The target was a RidA family protein from the Terrabacteria group: MPLEDKATRLRIMREIAKYDMDTSLMNCSVINGVVYIDGRVSPMRSAGAPTDLRRVFENLEDTFRGMRDIQDVVIAVAYDTS

The starting design was a 65-residue minibinder: MEERREELREDLRAVKRAVRNFKRMGLYNERGRELVERMIRNIIERYKEDPELFDEVLREVIAEA

The site comprised target strands and neighbouring loops, faced by the binder's first two helices. From helix 1, E7 and E10 met the target's N-terminus, D11 touched target I31, and F22 and M25 covered target D38 to R40. From helix 2, L35, M39 and I43 lay over a largely nonpolar surface formed by target I31, Y36, V74 and A76. Binder R38 made a salt bridge with target D72, and binder N42 hydrogen-bonded to target Y36.

All structures and binding changes described here were computed rather than measured. Each step altered the parent sequence, meaning the best binder up to that point.

## Step 1: D11N

Predicted affinity after D11N was essentially unchanged. Aspartate and asparagine are similar in shape, and both rested against target I31, suggesting that the charge mattered little here. The parent sequence kept D11.

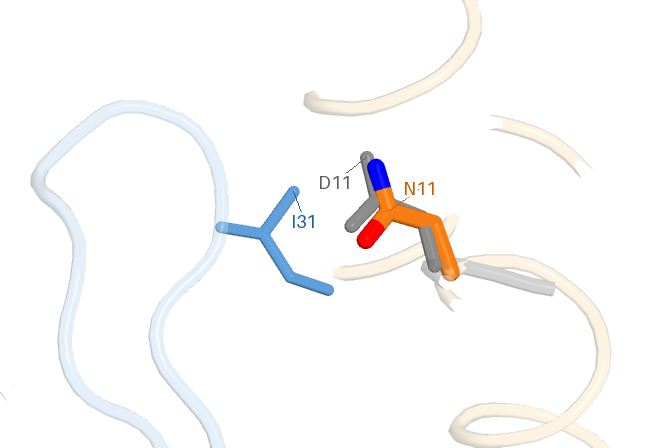
D11N beside target I31, with the old side chain in gray, the new one in orange and target residues in blue. The close-ups each come from a single predicted structure, whose polar contacts are dashed; the text follows the consensus of the predictions, so the two can differ.

## Step 2: R38E and M39F

The binder bearing R38E and M39F was predicted to engage the target less tightly than the parent sequence and was discarded. It could not be placed reliably, so its contacts were unknown. Glutamate may have been repelled by target D72, or phenylalanine may have fitted poorly against target I31 and Y36.

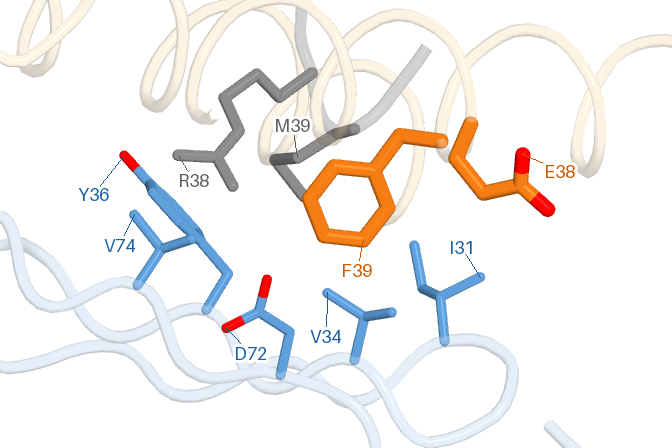
R38E and M39F with target I31, Y36, D72 and V74.

## Step 3: E10R and N42T

With E10R and N42T, predicted binding went down, and neither was kept. No dependable complex emerged. Binder E10 had hydrogen-bonded to the backbone of target M1, and binder N42 to target Y36, so charge reversal or shortening could each have broken a polar link.

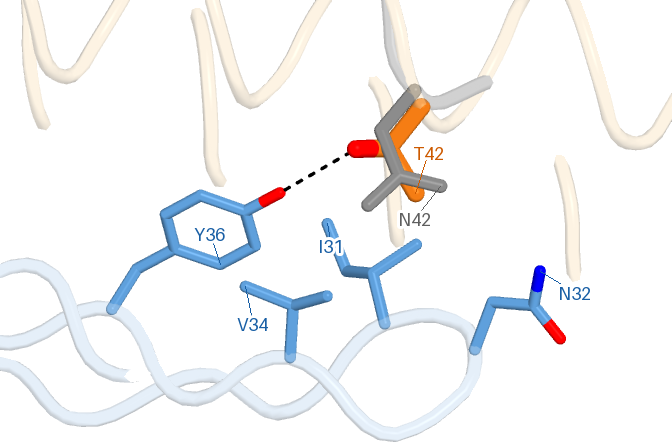
N42T among target I31, N32, V34 and Y36.

## Step 4: L35F and N42D

Modelled affinity after L35F and N42D was reduced, and the pair was dropped. The variant's position on the target was uncertain. One substitution enlarged the side chain facing target V74 and A76, and the other put a charge beside target Y36; their effects could not be separated.

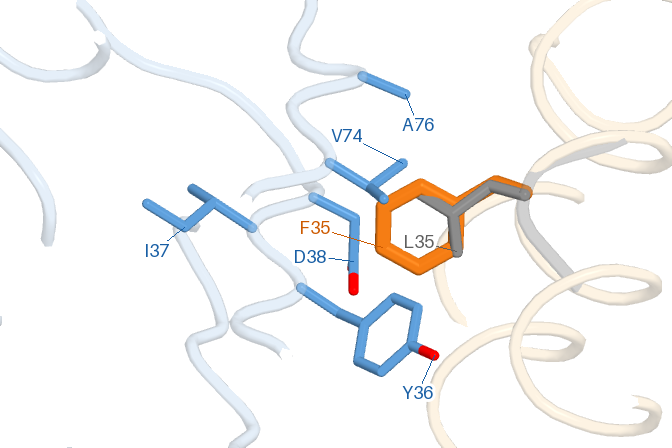
L35F laid onto the parent's pose, near target Y36, V74 and A76.

## Step 5: R38N and M39W

The binder carrying R38N and M39W was expected to hold the target less tightly, so the parent sequence stood. Again the binding geometry was unresolved. Asparagine could not preserve the salt bridge to target D72, and tryptophan may have been too bulky beside target I31 and Y36.

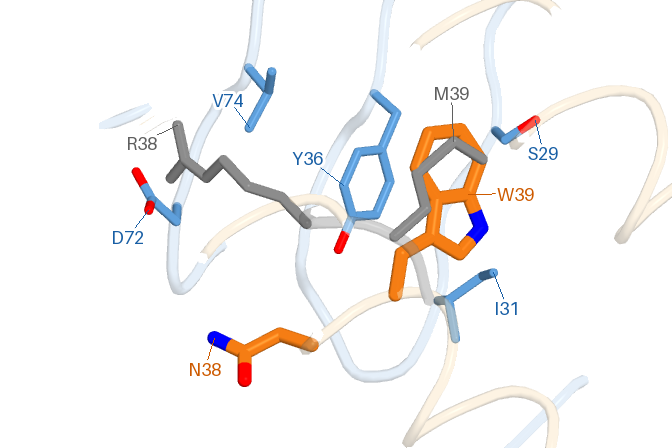
R38N and M39W with target I31, Y36, D72 and V74.

## Step 6: E10V and M39V

Computed binding fell with E10V and M39V, and both were set aside. The variant had no trustworthy placement. Valine lacks the carboxylate that binder E10 offered target M1, and it may have been too short to replace binder M39 against target I31 and Y36.

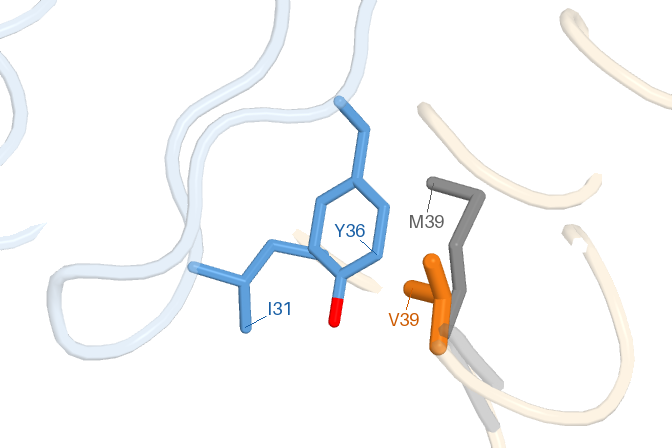
M39V superimposed on the parent's pose, beside target I31 and Y36.

## Step 7: K23L

Predicted affinity after K23L was greatly improved, and the variant became the parent sequence. Neither side chain at this helix 1 position made lasting contact with the target. Elsewhere, binder L35 gained contact with target D38, and binder M25 lost contact with target R40. These shifts did not explain so large a gain. Leucine may have acted indirectly, by steadying the binder's helices.

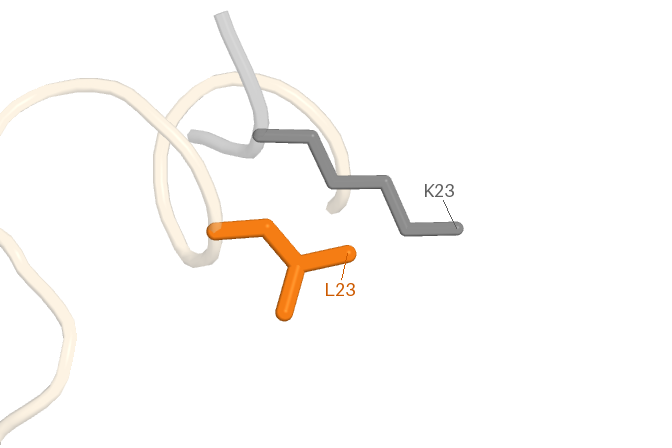
K23L, with no target residue close enough to be drawn.

## Step 8: E7S and L35F

The binder bearing E7S and L35F was modelled to engage about as tightly as the parent sequence, which was retained. Binder S7 replaced packing against target M1 and P2 with a hydrogen bond to the M1 backbone. Binder F35 kept leucine's contacts and added target I37, while binder F22 and R31 reached target A76. Gains and losses may have cancelled.

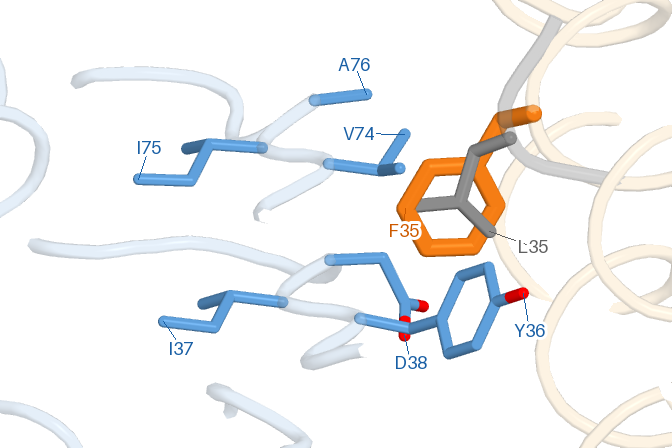
L35F against target Y36, I37, D38, V74 and A76.

## Step 9: R38E

With R38E alone, predicted binding went down, so arginine stayed. Glutamate retained a backbone hydrogen bond to target Y36 and leaned against that residue, but lost the salt bridge to target D72 and the contact with target V74. This suggested that a long, positive side chain suited the acidic partner better than a like charge did.

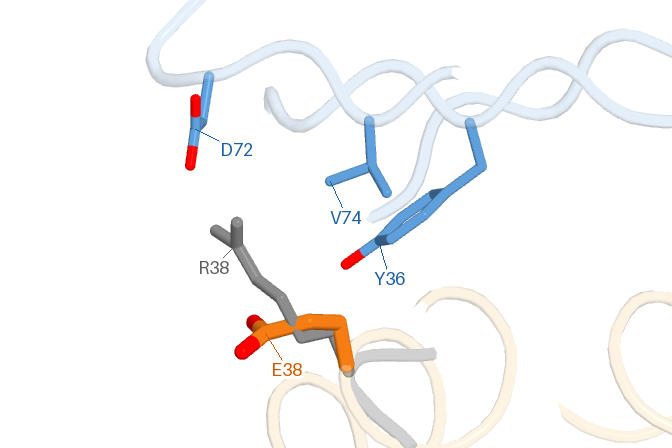
R38E with target Y36, D72 and V74.

## Step 10: N21Q and L27V

Computed affinity after N21Q and L27V was reduced, and neither was adopted. Binder N21 had hydrogen-bonded to target D38, whereas the longer glutamine bonded to the backbone of target L25. In the binder's loop, L27 had touched target G39, A76, V77 and A78, but the shorter valine held none of them. Either change could have been responsible.

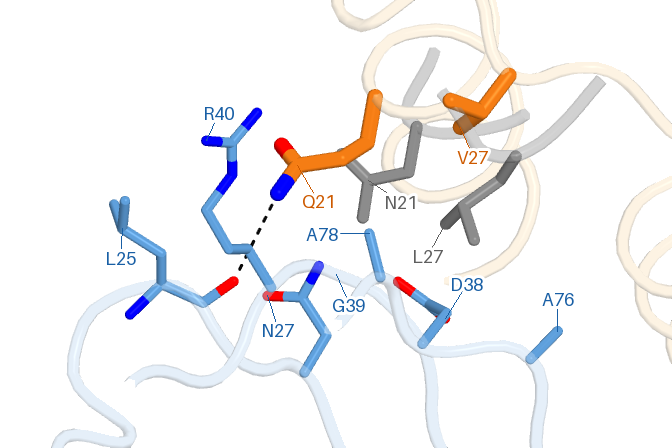
N21Q and L27V near target L25, D38, G39, A76 and A78.

## Step 11: R17Y and N42V

The binder with R17Y and N42V was predicted to engage far less tightly than the parent sequence and was rejected. On helix 1, R17 had only grazed target N27 and S29, and tyrosine found no stable partner. Binder N42 had hydrogen-bonded to target Y36 and the backbone of target I31, whereas valine merely brushed them. Losing those bonds seemed the likelier cause, although N42V was not tested alone.

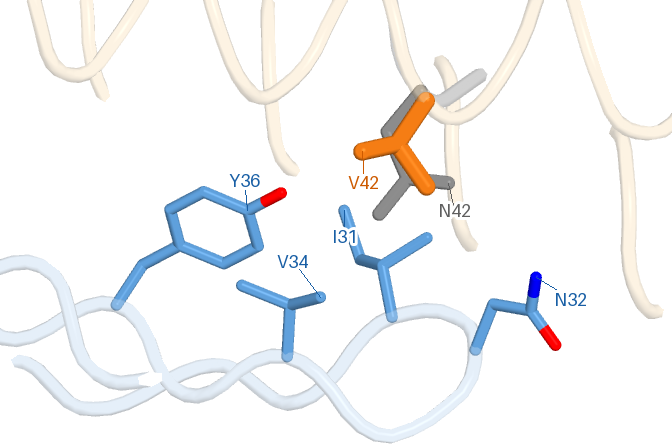
N42V among target I31, N32, V34 and Y36.

## Step 12: M39V and N42L

Modelled binding dropped sharply with M39V and N42L, leaving the parent sequence in place. No reliable arrangement was found. Leucine approximates asparagine's size but cannot supply its hydrogen bonds to target I31 and Y36, and valine may also have lost methionine's reach to target Y36.

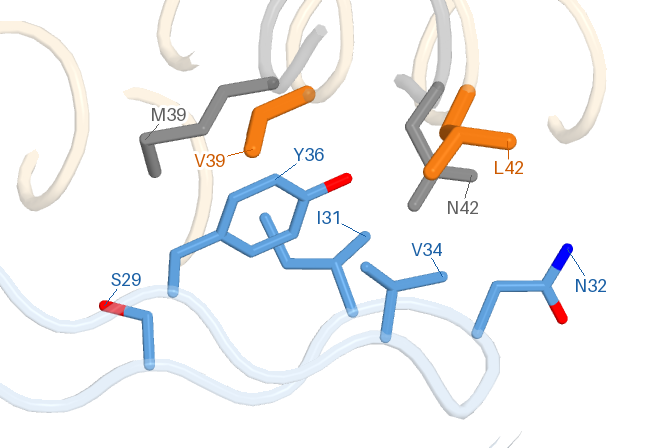
M39V and N42L laid onto the parent's pose, near target I31, N32 and Y36.

## Step 13: L27E and R46T

Predicted affinity after L27E and R46T was about the same, and the pair was not carried forward. Binder E27 exchanged leucine's packing for a salt bridge with target R40. On helix 2, R46 had touched target P2 and paired with target D5 in the parent sequence; threonine instead hydrogen-bonded to target N32. Binder E7 and E10 also lost interactions with target M1. The new polar links may have offset these losses.

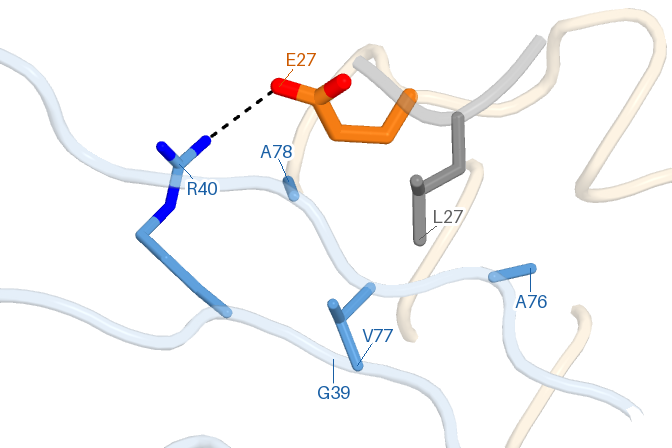
L27E with target G39, R40, A76, V77 and A78.

## Step 14: L35F and R46T

The binder bearing L35F and R46T was predicted to engage the target more tightly, and it became the parent sequence. The broad ring of binder F35 spanned target Y36, I37, D38, V74 and A76. Binder T46 gave up arginine's partners to pack against and hydrogen-bond with target N32, and binder F22 gained target A76.

Each substitution had appeared in a neutral pair, so E7S and L27E may have masked a benefit, or F35 and T46 may have helped only together.

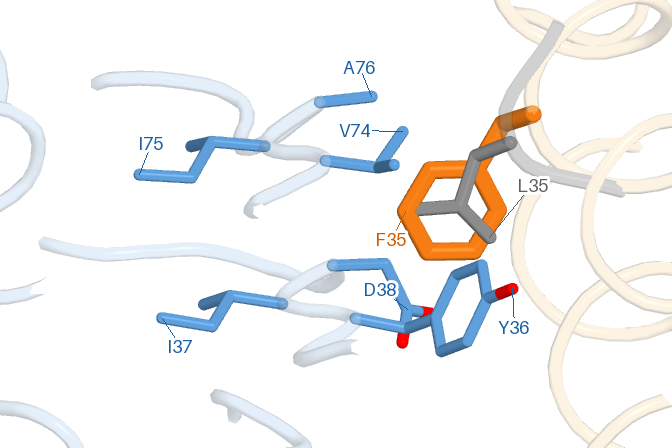
L35F over target Y36, I37, D38, V74 and A76.

## Step 15: D11N and F35Y

With D11N and F35Y, computed binding stayed roughly level, and the parent sequence was kept. Binder N11 still touched target I31. Tyrosine preserved the ring's contacts and added hydrogen bonds to target D38 and the backbone of target I37. Those bonds may only have repaid the cost of removing the hydroxyl from water.

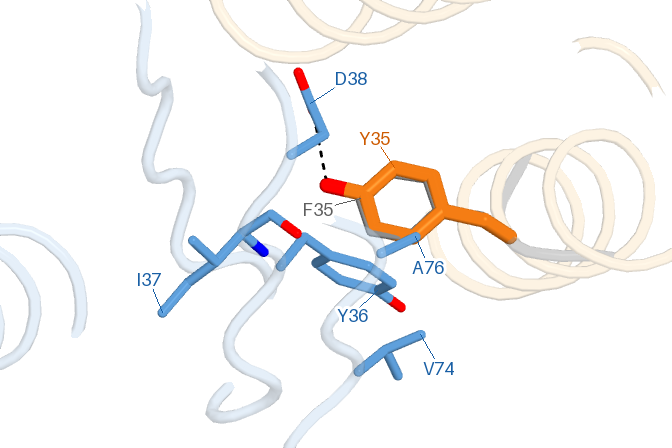
F35Y with target Y36, I37, D38, V74 and A76.

## Step 16: R20K

Expected affinity after R20K was effectively unchanged, and R20 remained. The substitution conserved the positive charge at a helix 1 position where neither residue consistently reached the target.

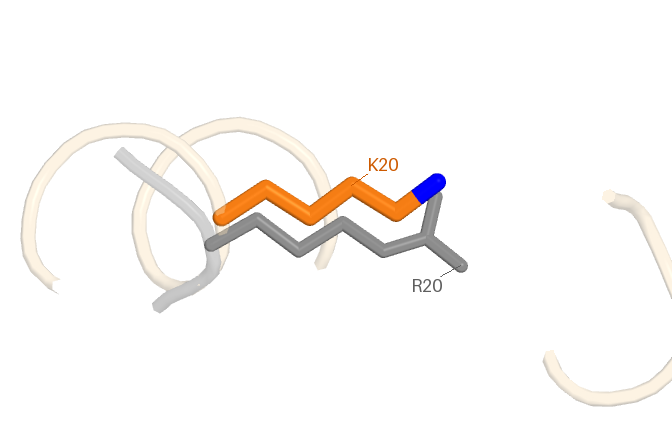
R20K, with no target residue near enough to appear.

## Step 17: M1S and E7D

The binder bearing M1S and E7D was modelled to engage more tightly than the parent sequence, and both substitutions were kept. The binder's own first residue had no persistent target contact before or after. Binder E7 had touched only target P2, whereas the shorter aspartate also packed against target M1 and hydrogen-bonded to its backbone. Binder T46 lost its hydrogen bond to target N32. A better fit at the target's N-terminus was a plausible explanation, but a contribution from M1S could not be excluded.

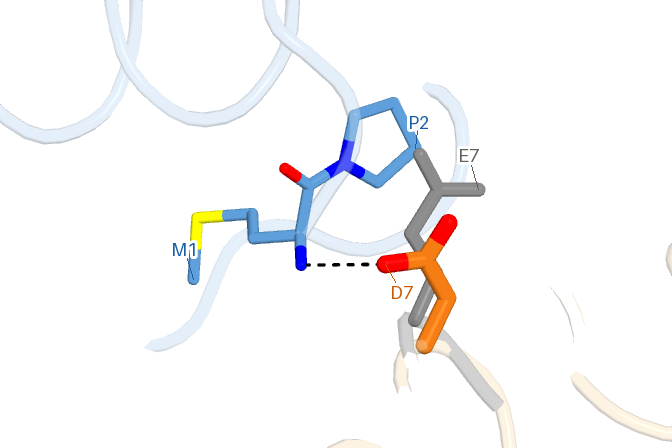
E7D beside target M1 and P2.

## The final design and the target's preferences

The best design overall had this sequence: SEERREDLREDLRAVKRAVRNFLRMGLYNERGREFVERMIRNIIETYKEDPELFDEVLREVIAEA

It carried M1S, E7D, K23L, L35F and R46T. Its interface was modelled with confidence, and its predicted binding was far stronger than that of the starting design.

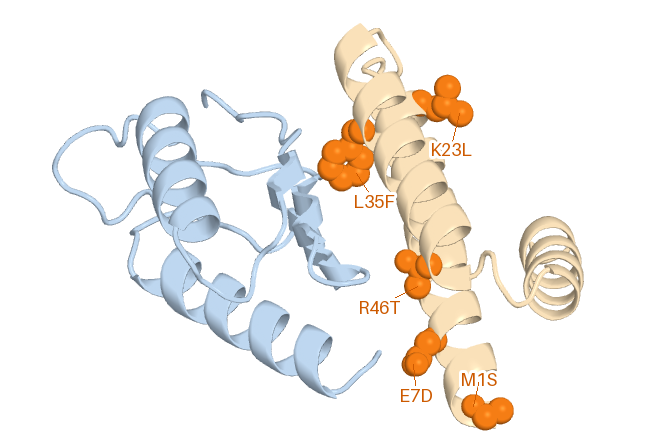
The whole final complex, with the target in pale blue, the binder in pale orange and side chains that differ from the start as orange spheres.

The predictions favored an interface centred on binder helix 2. Position 35 suited an aromatic ring, phenylalanine or tyrosine, across target Y36 to D38, V74 and A76. Arginine was preferred at 38, near target D72, although in the final model it retained only its contact with target V74. Flexible M39 covered target Y36, nonpolar I43 met target I31, and the amide of N42 linked both target residues through hydrogen bonds.

On helix 1, the favored design held the backbone of target M1 with acidic D7 and E10, target N27 with R17, and target A76 with F22, assisted by R31 from helix 2. Position 11 accepted aspartate or asparagine against target I31. Leucine at 23 gave the clearest single predicted gain despite lying outside the contact surface.

The predictions argued against a negative charge at binder position 38. They also disfavored every variant that replaced N42, made position 39 aromatic or short, or combined N21Q with L27V, though all of these came as pairs and so gave less certain guidance on individual residues.